# Substitutions in a minibinder against holo-[acyl-carrier-protein] synthase

The target is holo-[acyl-carrier-protein] synthase from Leptospira interrogans serogroup Icterohaemorrhagiae serovar copenhageni.

Target sequence: MKISVGNDIVENSRIRDLLEKHGDRFLKRVFSESEREYCSNRKDPIPHLSGRFCVKEAFIKAIEPGDHVILDMREIELFGKEFGKKELVLHGKSKELFLTKGYSGCSVSISHAENYSTAVVVLYKE

Starting binder: RREFKLGVILKDEKEAVELIKKLRRELKNERNPDEADELIDEIYMIIFLMEMNGFDYPSEFELDR

A model of the two together, with the target as the first chain:
């Protein structure tokens, strides 16, 4: 078995600043409709948006798309209900690249603190 | 179709600025409204990544609110 690992960490305040400055343009360009709906139902959406941003960056680091491949962050989606295990769901070119590189599965873990959010993505193939 | 290197980490502030300058030139010459909207979206994606990384850019890069 071979694995690739990506991780990311962000300051929650940077996501808050982007949301305050750019509003829906930021949300709609970076997050899927499902992700926006989930986060908008939270008392404080910022850590949840930050964590999802980290998932997208962690995946991009793990998949290593190369100089000529540009991925749409909305294609790299964290899916799941408030309680329970969350899953990474891939669409479009991100899914095609995952399959073309021969990966058979992936795992994701996300954490929040007061000021930071982080995520780890593990891709694996036989 | 537009291709960016934004699927990898923005490591170079100057490279990001030059990419936006290229896209803004393309936007000036684009007559198809749908293609122009795509160019605007791409410019803003780069802006968001620059802000997330603490990079600076000329304020005139912001096209509309």
């Amino acid at each position: 078995m071979k694995i690739s690992v990506g991780n990311d960490i962000v300051e929650n305040s940077r996501i808050r600043d982007l949301l305050e400055k750019h509003g829906d343009r930021f949300l709609k360009r970076v997050f899927s409709e499902s992700e926006r709906e989930y986060c908008s139902n939270r008392k404080d959406p910022i850590p949840h948006l930050s964590g999802r941003f980290c998932v997208k960056e962690a995946f991009i680091k793990a998949i290593e798309p190369g100089d000529h491949v540009i991925l749409d962050m909305r294609e790299i989606e964290l899916f799941g209900k408030e309680f329970g295990k969350k899953e990474l769901v891939l669409h479009g070119k991100s899914k095609e690249l995952f399959l073309t590189k021969g990966y058979s599965g992936c795992s994701v873990s996300i954490s929040h603190a007061e000021n930071y959010s982080t995520a780890v993505v593990v891709l694996y193939k036989e | 179709r537009r291709e960016f290197k934004l699927g990898v980490i923005l490591k170079d502030e100057k490279e990001a600025v030059e990419l936006i300058k290229k896209l803004r030139r393309e936007l000036k010459n684009e007559r198809n409204p749908d293609e122009a909207d795509e160019l605007i979206d791409e410019i803003y994606m780069i802006i968001f990544l620059m802000e997330m990384n603490g990079f600076d850019y000329p304020s005139e890069f912001e096209l509309d609110r």

All structures and outcomes here are computed predictions, and none has been confirmed by experiment.

## The second helix and the N-terminal loop

The first mutant carries D41N, in the binder's second helix, where Asp41 grazes target Arg25 and Arg29. Against the starting binder, the computed outcome is positive for binding, and the mutant becomes the parent sequence. Asn41 makes only light contact with target Arg29, Asp72 and Arg74, so the benefit may come through its neighbours. Binder Asp37 gains a salt bridge to target Arg29, and binder Tyr44 a hydrogen bond to target Arg25.

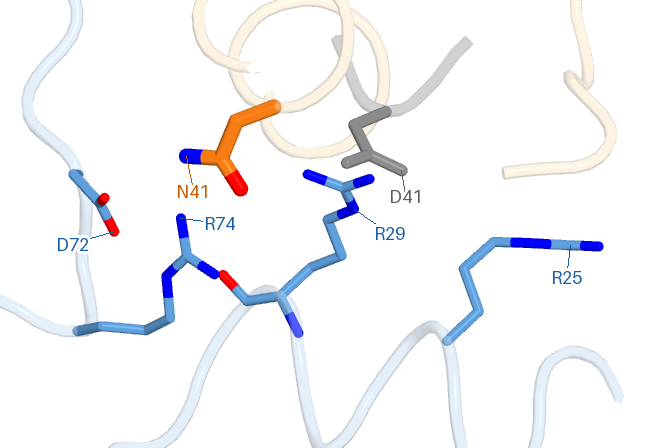
D41N near target Arg25, Arg29, Asp72 and Arg74, with the old side chain gray, the new one orange and target residues blue. These views use one predicted model apiece and draw its polar contacts as dashes; only those that persist from model to model count as bonds in the text.

I46Y replaces a residue of the same helix that rests against target Ile70. The substitution is a predicted loss for binding and is dropped. Tyr46 finds no lasting contact, and binder Met45 also leaves target Ile70, suggesting that the ring fits this hydrophobic spot poorly.

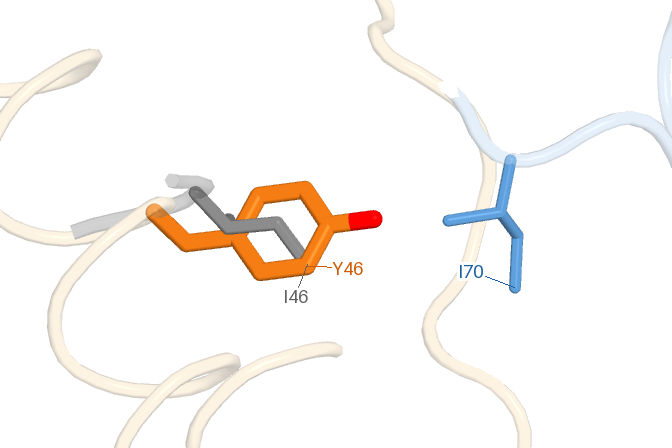
I46Y beside target Ile70.

G7D alters a glycine in the binder's N-terminal loop that has no stable target contact. Once it is made, the binder is expected to grip more loosely than the parent sequence, which is retained. Asp7 makes no steady contact either, but the binder shifts and loses the bonds from its Asp37 and Tyr44. The loop may need glycine's flexibility.

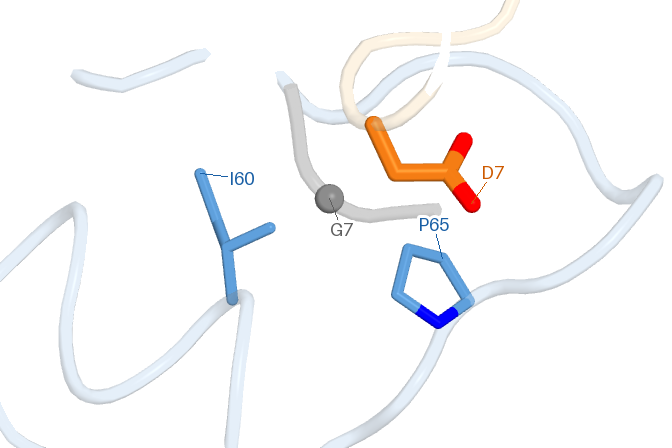
G7D with target Ile60 and Pro65.

The next mutant combines K5R and R65Q. Binder Lys5 has no consistent partner, while the C-terminal Arg65 brushes target Arg25 and Arg29. Predicted binding worsens, and neither substitution is kept. Arg5 only skims target Val69 and Ile70, Gln65 disengages, and the same Asp37 and Tyr44 bonds disappear. Either substitution could be responsible.

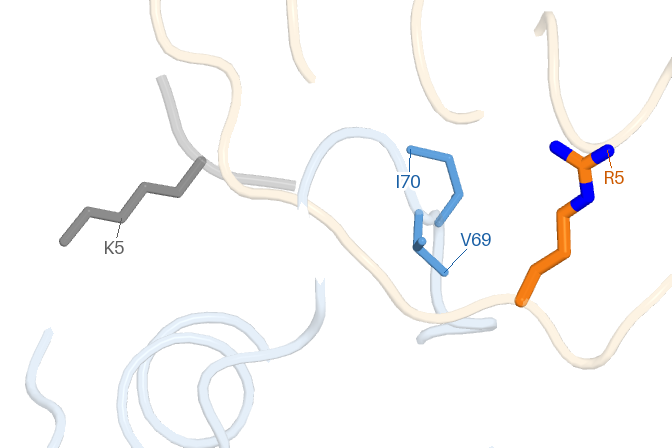
K5R near target Val69 and Ile70, with the old binder laid onto the new pose.

## Binder positions 40 and 48 and the loop

I40M and F48Y both fall in the second helix. Binder Ile40 lies against target Arg29, and Phe48 sits among target Leu18, His22, Phe26 and Val30. With this pair, modelled binding weakens, so the parent sequence stands. The mutant cannot be placed reliably on the target, leaving no contacts to interpret.

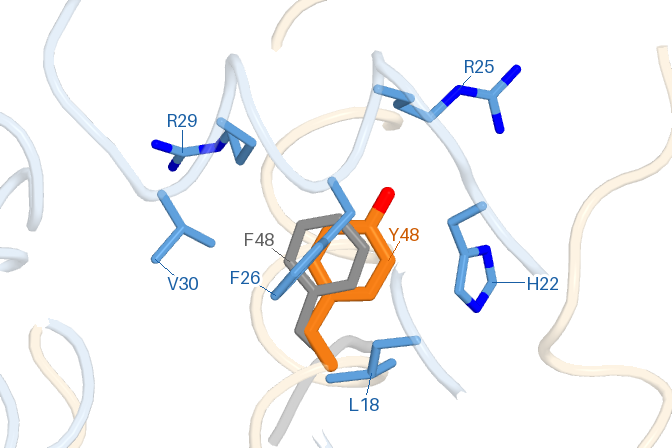
F48Y among target Leu18, His22, Arg25, Phe26, Arg29 and Val30.

L6F enlarges a binder loop residue that leans on target Ile70. Predicted binding afterwards is about the same, and the substitution is not adopted. Phe6 instead makes glancing contact with target Glu57 and Ile60, apparently an even exchange.

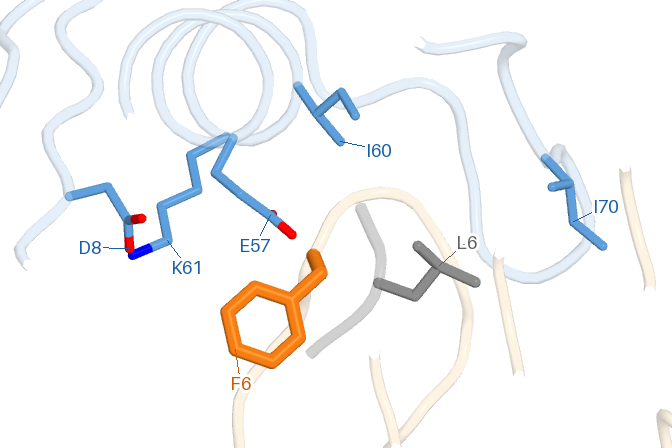
L6F with target Asp8, Glu57, Ile60, Lys61 and Ile70.

K5D is paired with F48Y, changing the binder's unengaged Lys5 and the Phe48 ring beside target Leu18 and Phe26. The computed outcome is negative for binding, and both are discarded. Tyr48 hydrogen-bonds to the backbone of target Phe26, but Asp5 approaches the like-charged target Asp67 and the pose shifts. Repulsion may contribute, although both mutants containing Tyr48 fare worse.

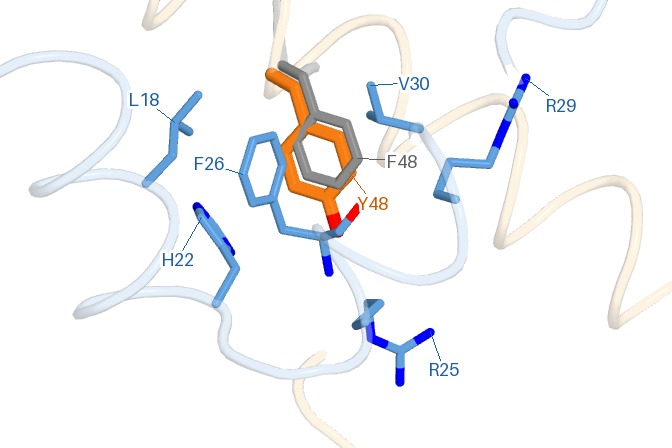
F48Y among target Leu18, His22, Phe26 and Arg29, with Arg25 and Val30 also drawn.

## The methionines of the second helix

M45R puts a charge where binder Met45 contacts target Arg29, Val30, Ile70 and Met73. It is predicted to make little difference to binding and is not carried forward. In a shifted pose, Arg45 forms a salt bridge with target Glu57 and lies along Ile60 and Met73. The ion pair may offset the lost packing.

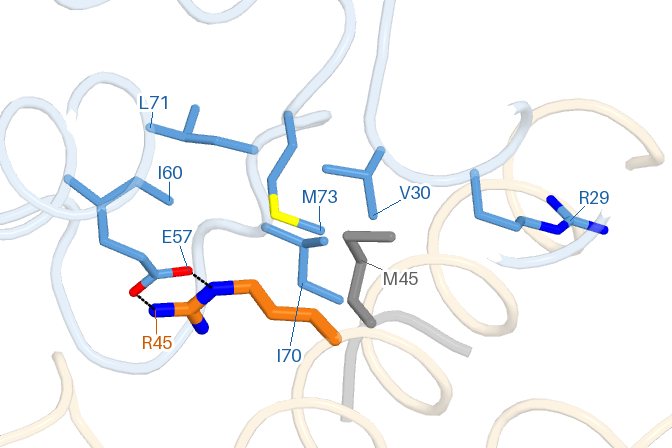
M45R with target Arg29, Val30, Glu57, Ile60, Ile70 and Met73.

M52I changes a binder residue nestled among target Val10, Arg14, Ile15, Leu18 and Phe53. The mutant is expected to grip about as tightly as the parent sequence, which stays. Ile52 keeps these contacts except Ile15, so a branched hydrophobic side chain seems to serve about equally well.

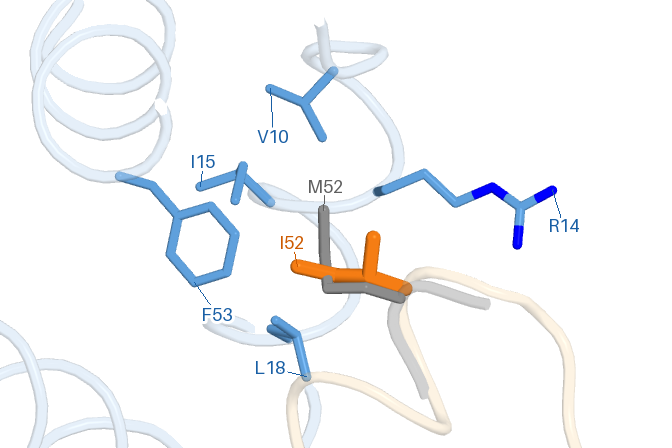
M52I among target Val10, Arg14, Ile15, Leu18 and Phe53.

## The Ile70 region and the helical face of the target

L6F returns alongside E42Q; binder Leu6 and Glu42 both contact target Ile70. Predicted binding improves, and this mutant becomes the parent sequence. Phe6 now reaches target Ile70 and Met73, while Gln42 stays against Ile70. Because L6F alone has little effect, the gain points to E42Q or to the combination. A neutral amide may suit this hydrophobic neighbour better than a carboxylate.

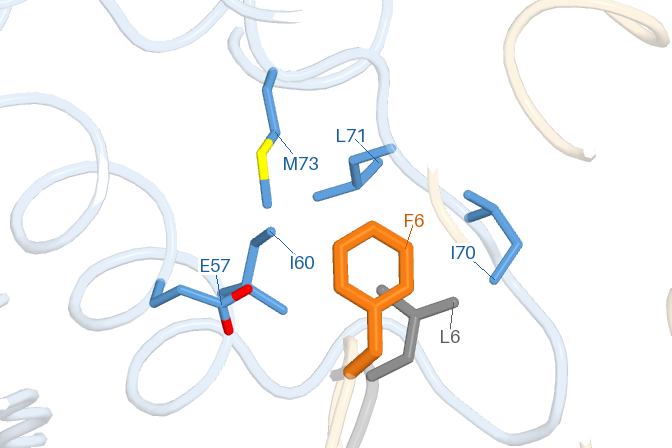
L6F with target Glu57, Ile60, Ile70, Leu71 and Met73.

F48H and E62S alter the binder ring that meets target Leu18, His22, Arg25, Phe26 and Val30, and a C-terminal loop residue that grazes target Lys21 and His22. With them, modelled binding weakens sharply, and neither is kept. No dependable pose emerges. A smaller, polar ring plausibly suits this largely hydrophobic site poorly, though E62S may contribute.

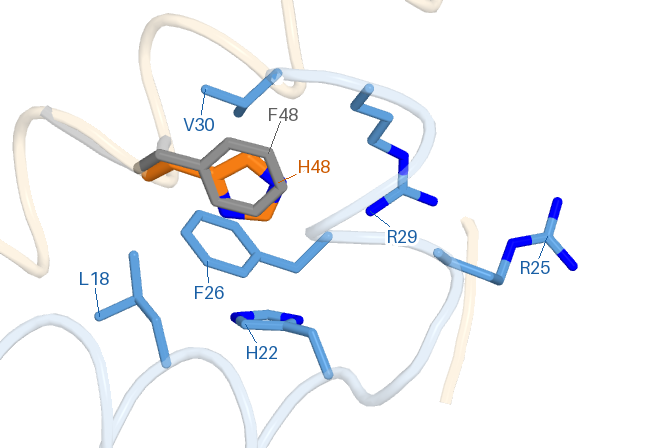
F48H among target Leu18, His22, Arg25, Phe26, Arg29 and Val30.

E15M, N41F and Q42M make three polar binder positions hydrophobic. Glu15, in the first helix, hydrogen-bonds to target His68, Asn41 lies lightly against target Arg29, Asp72 and Arg74, and Gln42 contacts target Ile70. Predicted binding afterwards is far weaker, and the set is discarded. The binder docks differently, with Phe41 against target His22, Arg25, Phe26 and Arg29, much of the site Phe48 occupies in the parent sequence. Met15 loses the hydrogen bond and Met42 has no steady partner. The added ring may favor a competing, poorer arrangement.

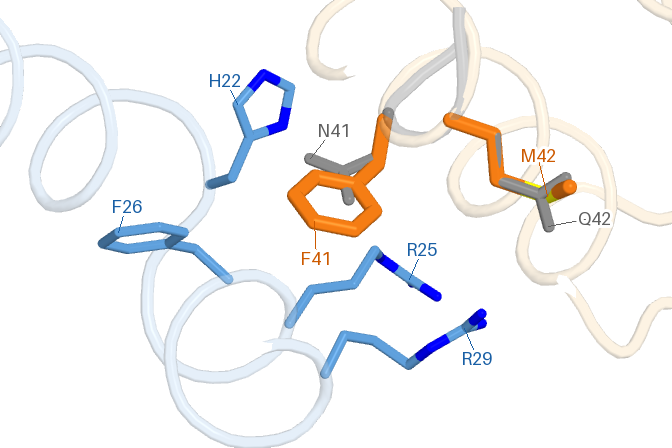
N41F and Q42M with target His22, Arg25, Phe26 and Arg29, the old binder laid onto the new pose.

E35K and M45I both lie in the second helix. Binder Glu35 has no lasting target contact, while Met45 touches target Arg29, Ile70 and Met73. The computed outcome is positive for binding, and both enter the parent sequence. Ile45 retains target Ile70 and Met73, and Lys35 stays unengaged. No new contact explains the gain, which cannot be assigned to either substitution.

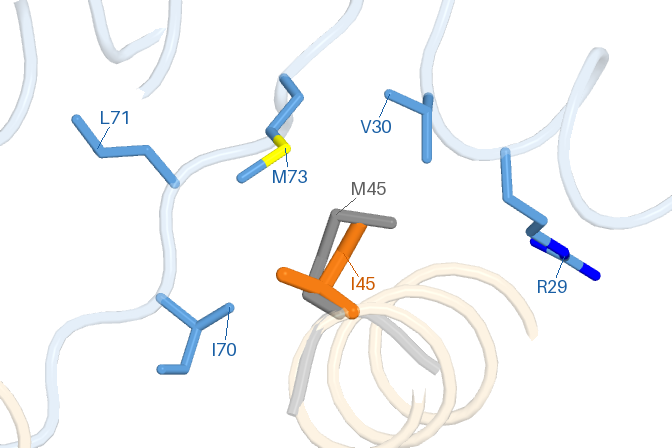
M45I with target Arg29, Val30, Ile70, Leu71 and Met73.

The next mutant carries V8F, N41Q and I47V. Binder Val8 skims target Ile60, Lys61 and Glu64 through Asp67. Asn41 now contacts target Arg29 and hydrogen-bonds to Arg74, and Ile47 brushes target His22. The set is a predicted loss for binding and is dropped. Phe8 settles against target Lys61 and Glu64, and Gln41 hydrogen-bonds to target Arg29, Asp72 and Arg74. However, Val47 disengages and binder Tyr57 loses its bond to target Lys21. The local gains apparently fail to cover the costs.

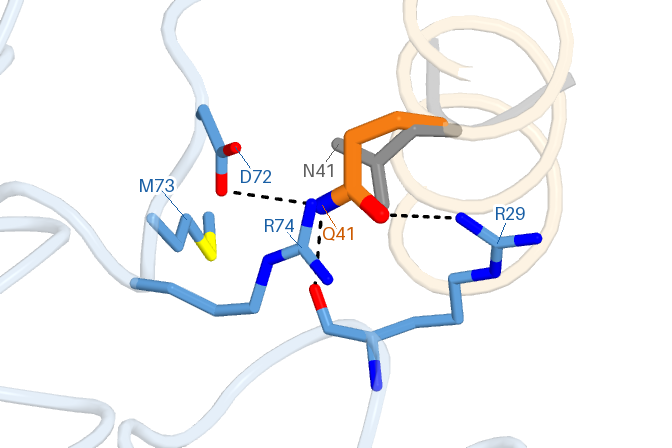
N41Q with target Arg29, Asp72, Met73 and Arg74.

F6L and M52Q change binder Phe6, now only grazing target Glu57, and Met52 in its largely hydrophobic pocket. The mutant is expected to grip far more loosely than the parent sequence, which is retained. Gln52 keeps only target Val10 and Phe53, Leu6 has no stable contact, and binder Ile9 loses its backbone hydrogen bond to target His68. A polar amide in the pocket is a likely cost, although F6L is not tested separately.

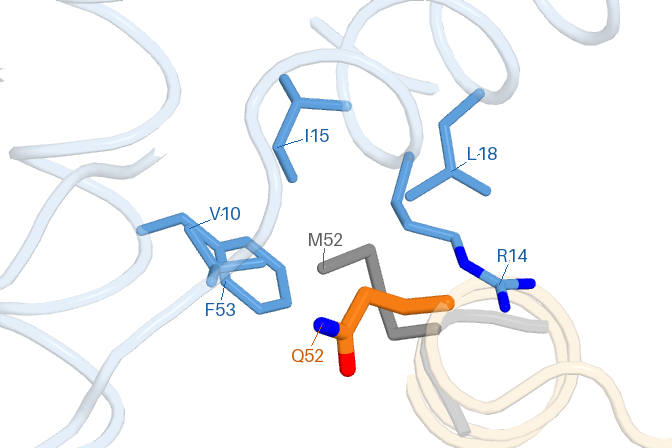
M52Q among target Val10, Arg14, Ile15, Leu18 and Phe53.

## The basic residues Lys21, Arg25 and Arg29 of the target

Y44H, E51D and D56S come together. Binder Tyr44 hydrogen-bonds to target Arg25, Glu51 contacts target Leu18 and bonds with Lys21 and His22, and Asp56, in a loop, has no steady partner. Predicted binding improves, and all three join the parent sequence. His44 lies against target Arg25 and Arg29, Asp51 preserves the Lys21 salt bridge and His22 hydrogen bond, and Ser56 remains unengaged. Binder Phe48 gains contact with target Arg29, and the backbone of binder Asp64 bonds to target Arg25. Shorter side chains may allow a closer fit, but their contributions are not separable.

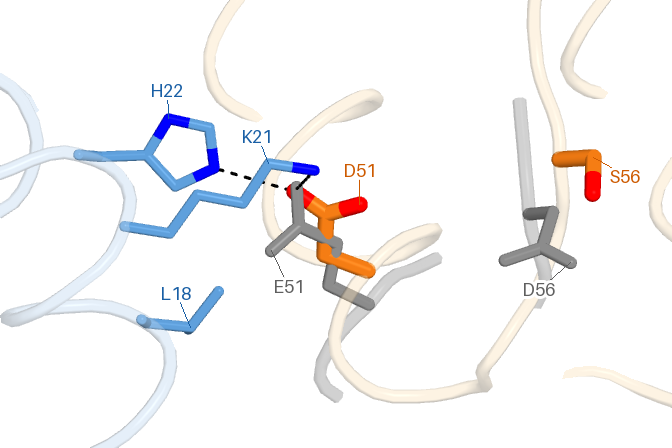
E51D and D56S with target Leu18, Lys21 and His22.

I40T alters a binder residue in only slight contact with target Arg29. With it, modelled binding weakens greatly, and it is not kept. Thr40 makes the same slight contact, and binder His44 gains a hydrogen bond to target Arg29. Yet hydrogen bonds are lost from binder Ile9, Asn41 and Arg65 to target His68, Arg74 and Arg29, respectively. Ile40 may support the binder's shape in a way that smaller, polar threonine cannot.

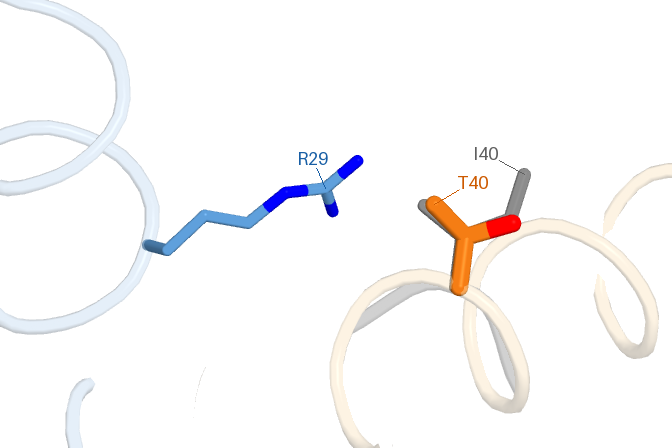
I40T beside target Arg29.

## What the target wants from a binder

The best design carries L6F, E35K, D41N, E42Q, Y44H, M45I, E51D and D56S. Its interface is confidently modelled, and its predicted binding far exceeds that of the starting binder.

Final binder: RREFKFGVILKDEKEAVELIKKLRRELKNERNPDKADELINQIHIIIFLMDMNGFSYPSEFELDR

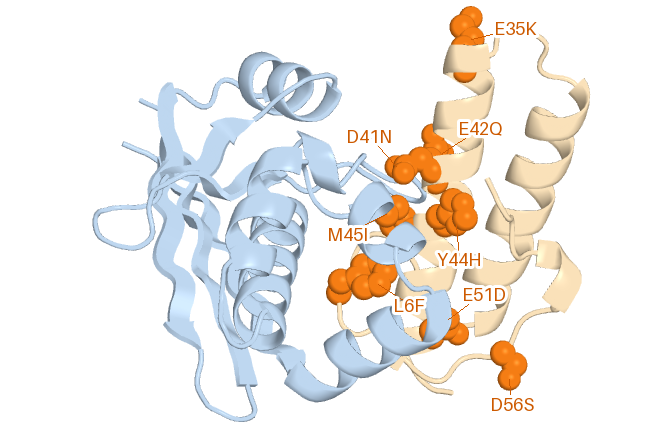
The final complex, with the target pale blue, the binder pale orange and side chains that differ from the start as orange spheres.

The predictions favor a second helix with hydrophobic anchors. These are Phe48 against target Leu18, His22 and Phe26, methionine or isoleucine at binder position 52 against target Leu18 and Phe53, and Ile45 and Ile46 against target Ile70. Position 45 also tolerates arginine.

Around these anchors, the predictions favor acidic binder residues at 37 and 51, facing target Arg29 and Lys21, and neutral amides at 41 and 42. The best design also places His44 against target Arg25 and Arg29, and holds target His68 through binder Glu15 and the Ile9 backbone.

Binder Gly7 and Ile40 are best preserved despite little direct contact. The clearest substitutions to avoid are aspartate at 7, threonine at 40 and tyrosine at 46. Polar groups at 48 or 52, phenylalanine at 41 and an acid near target Asp67 also look unfavorable, though that evidence comes only from mutants with several substitutions.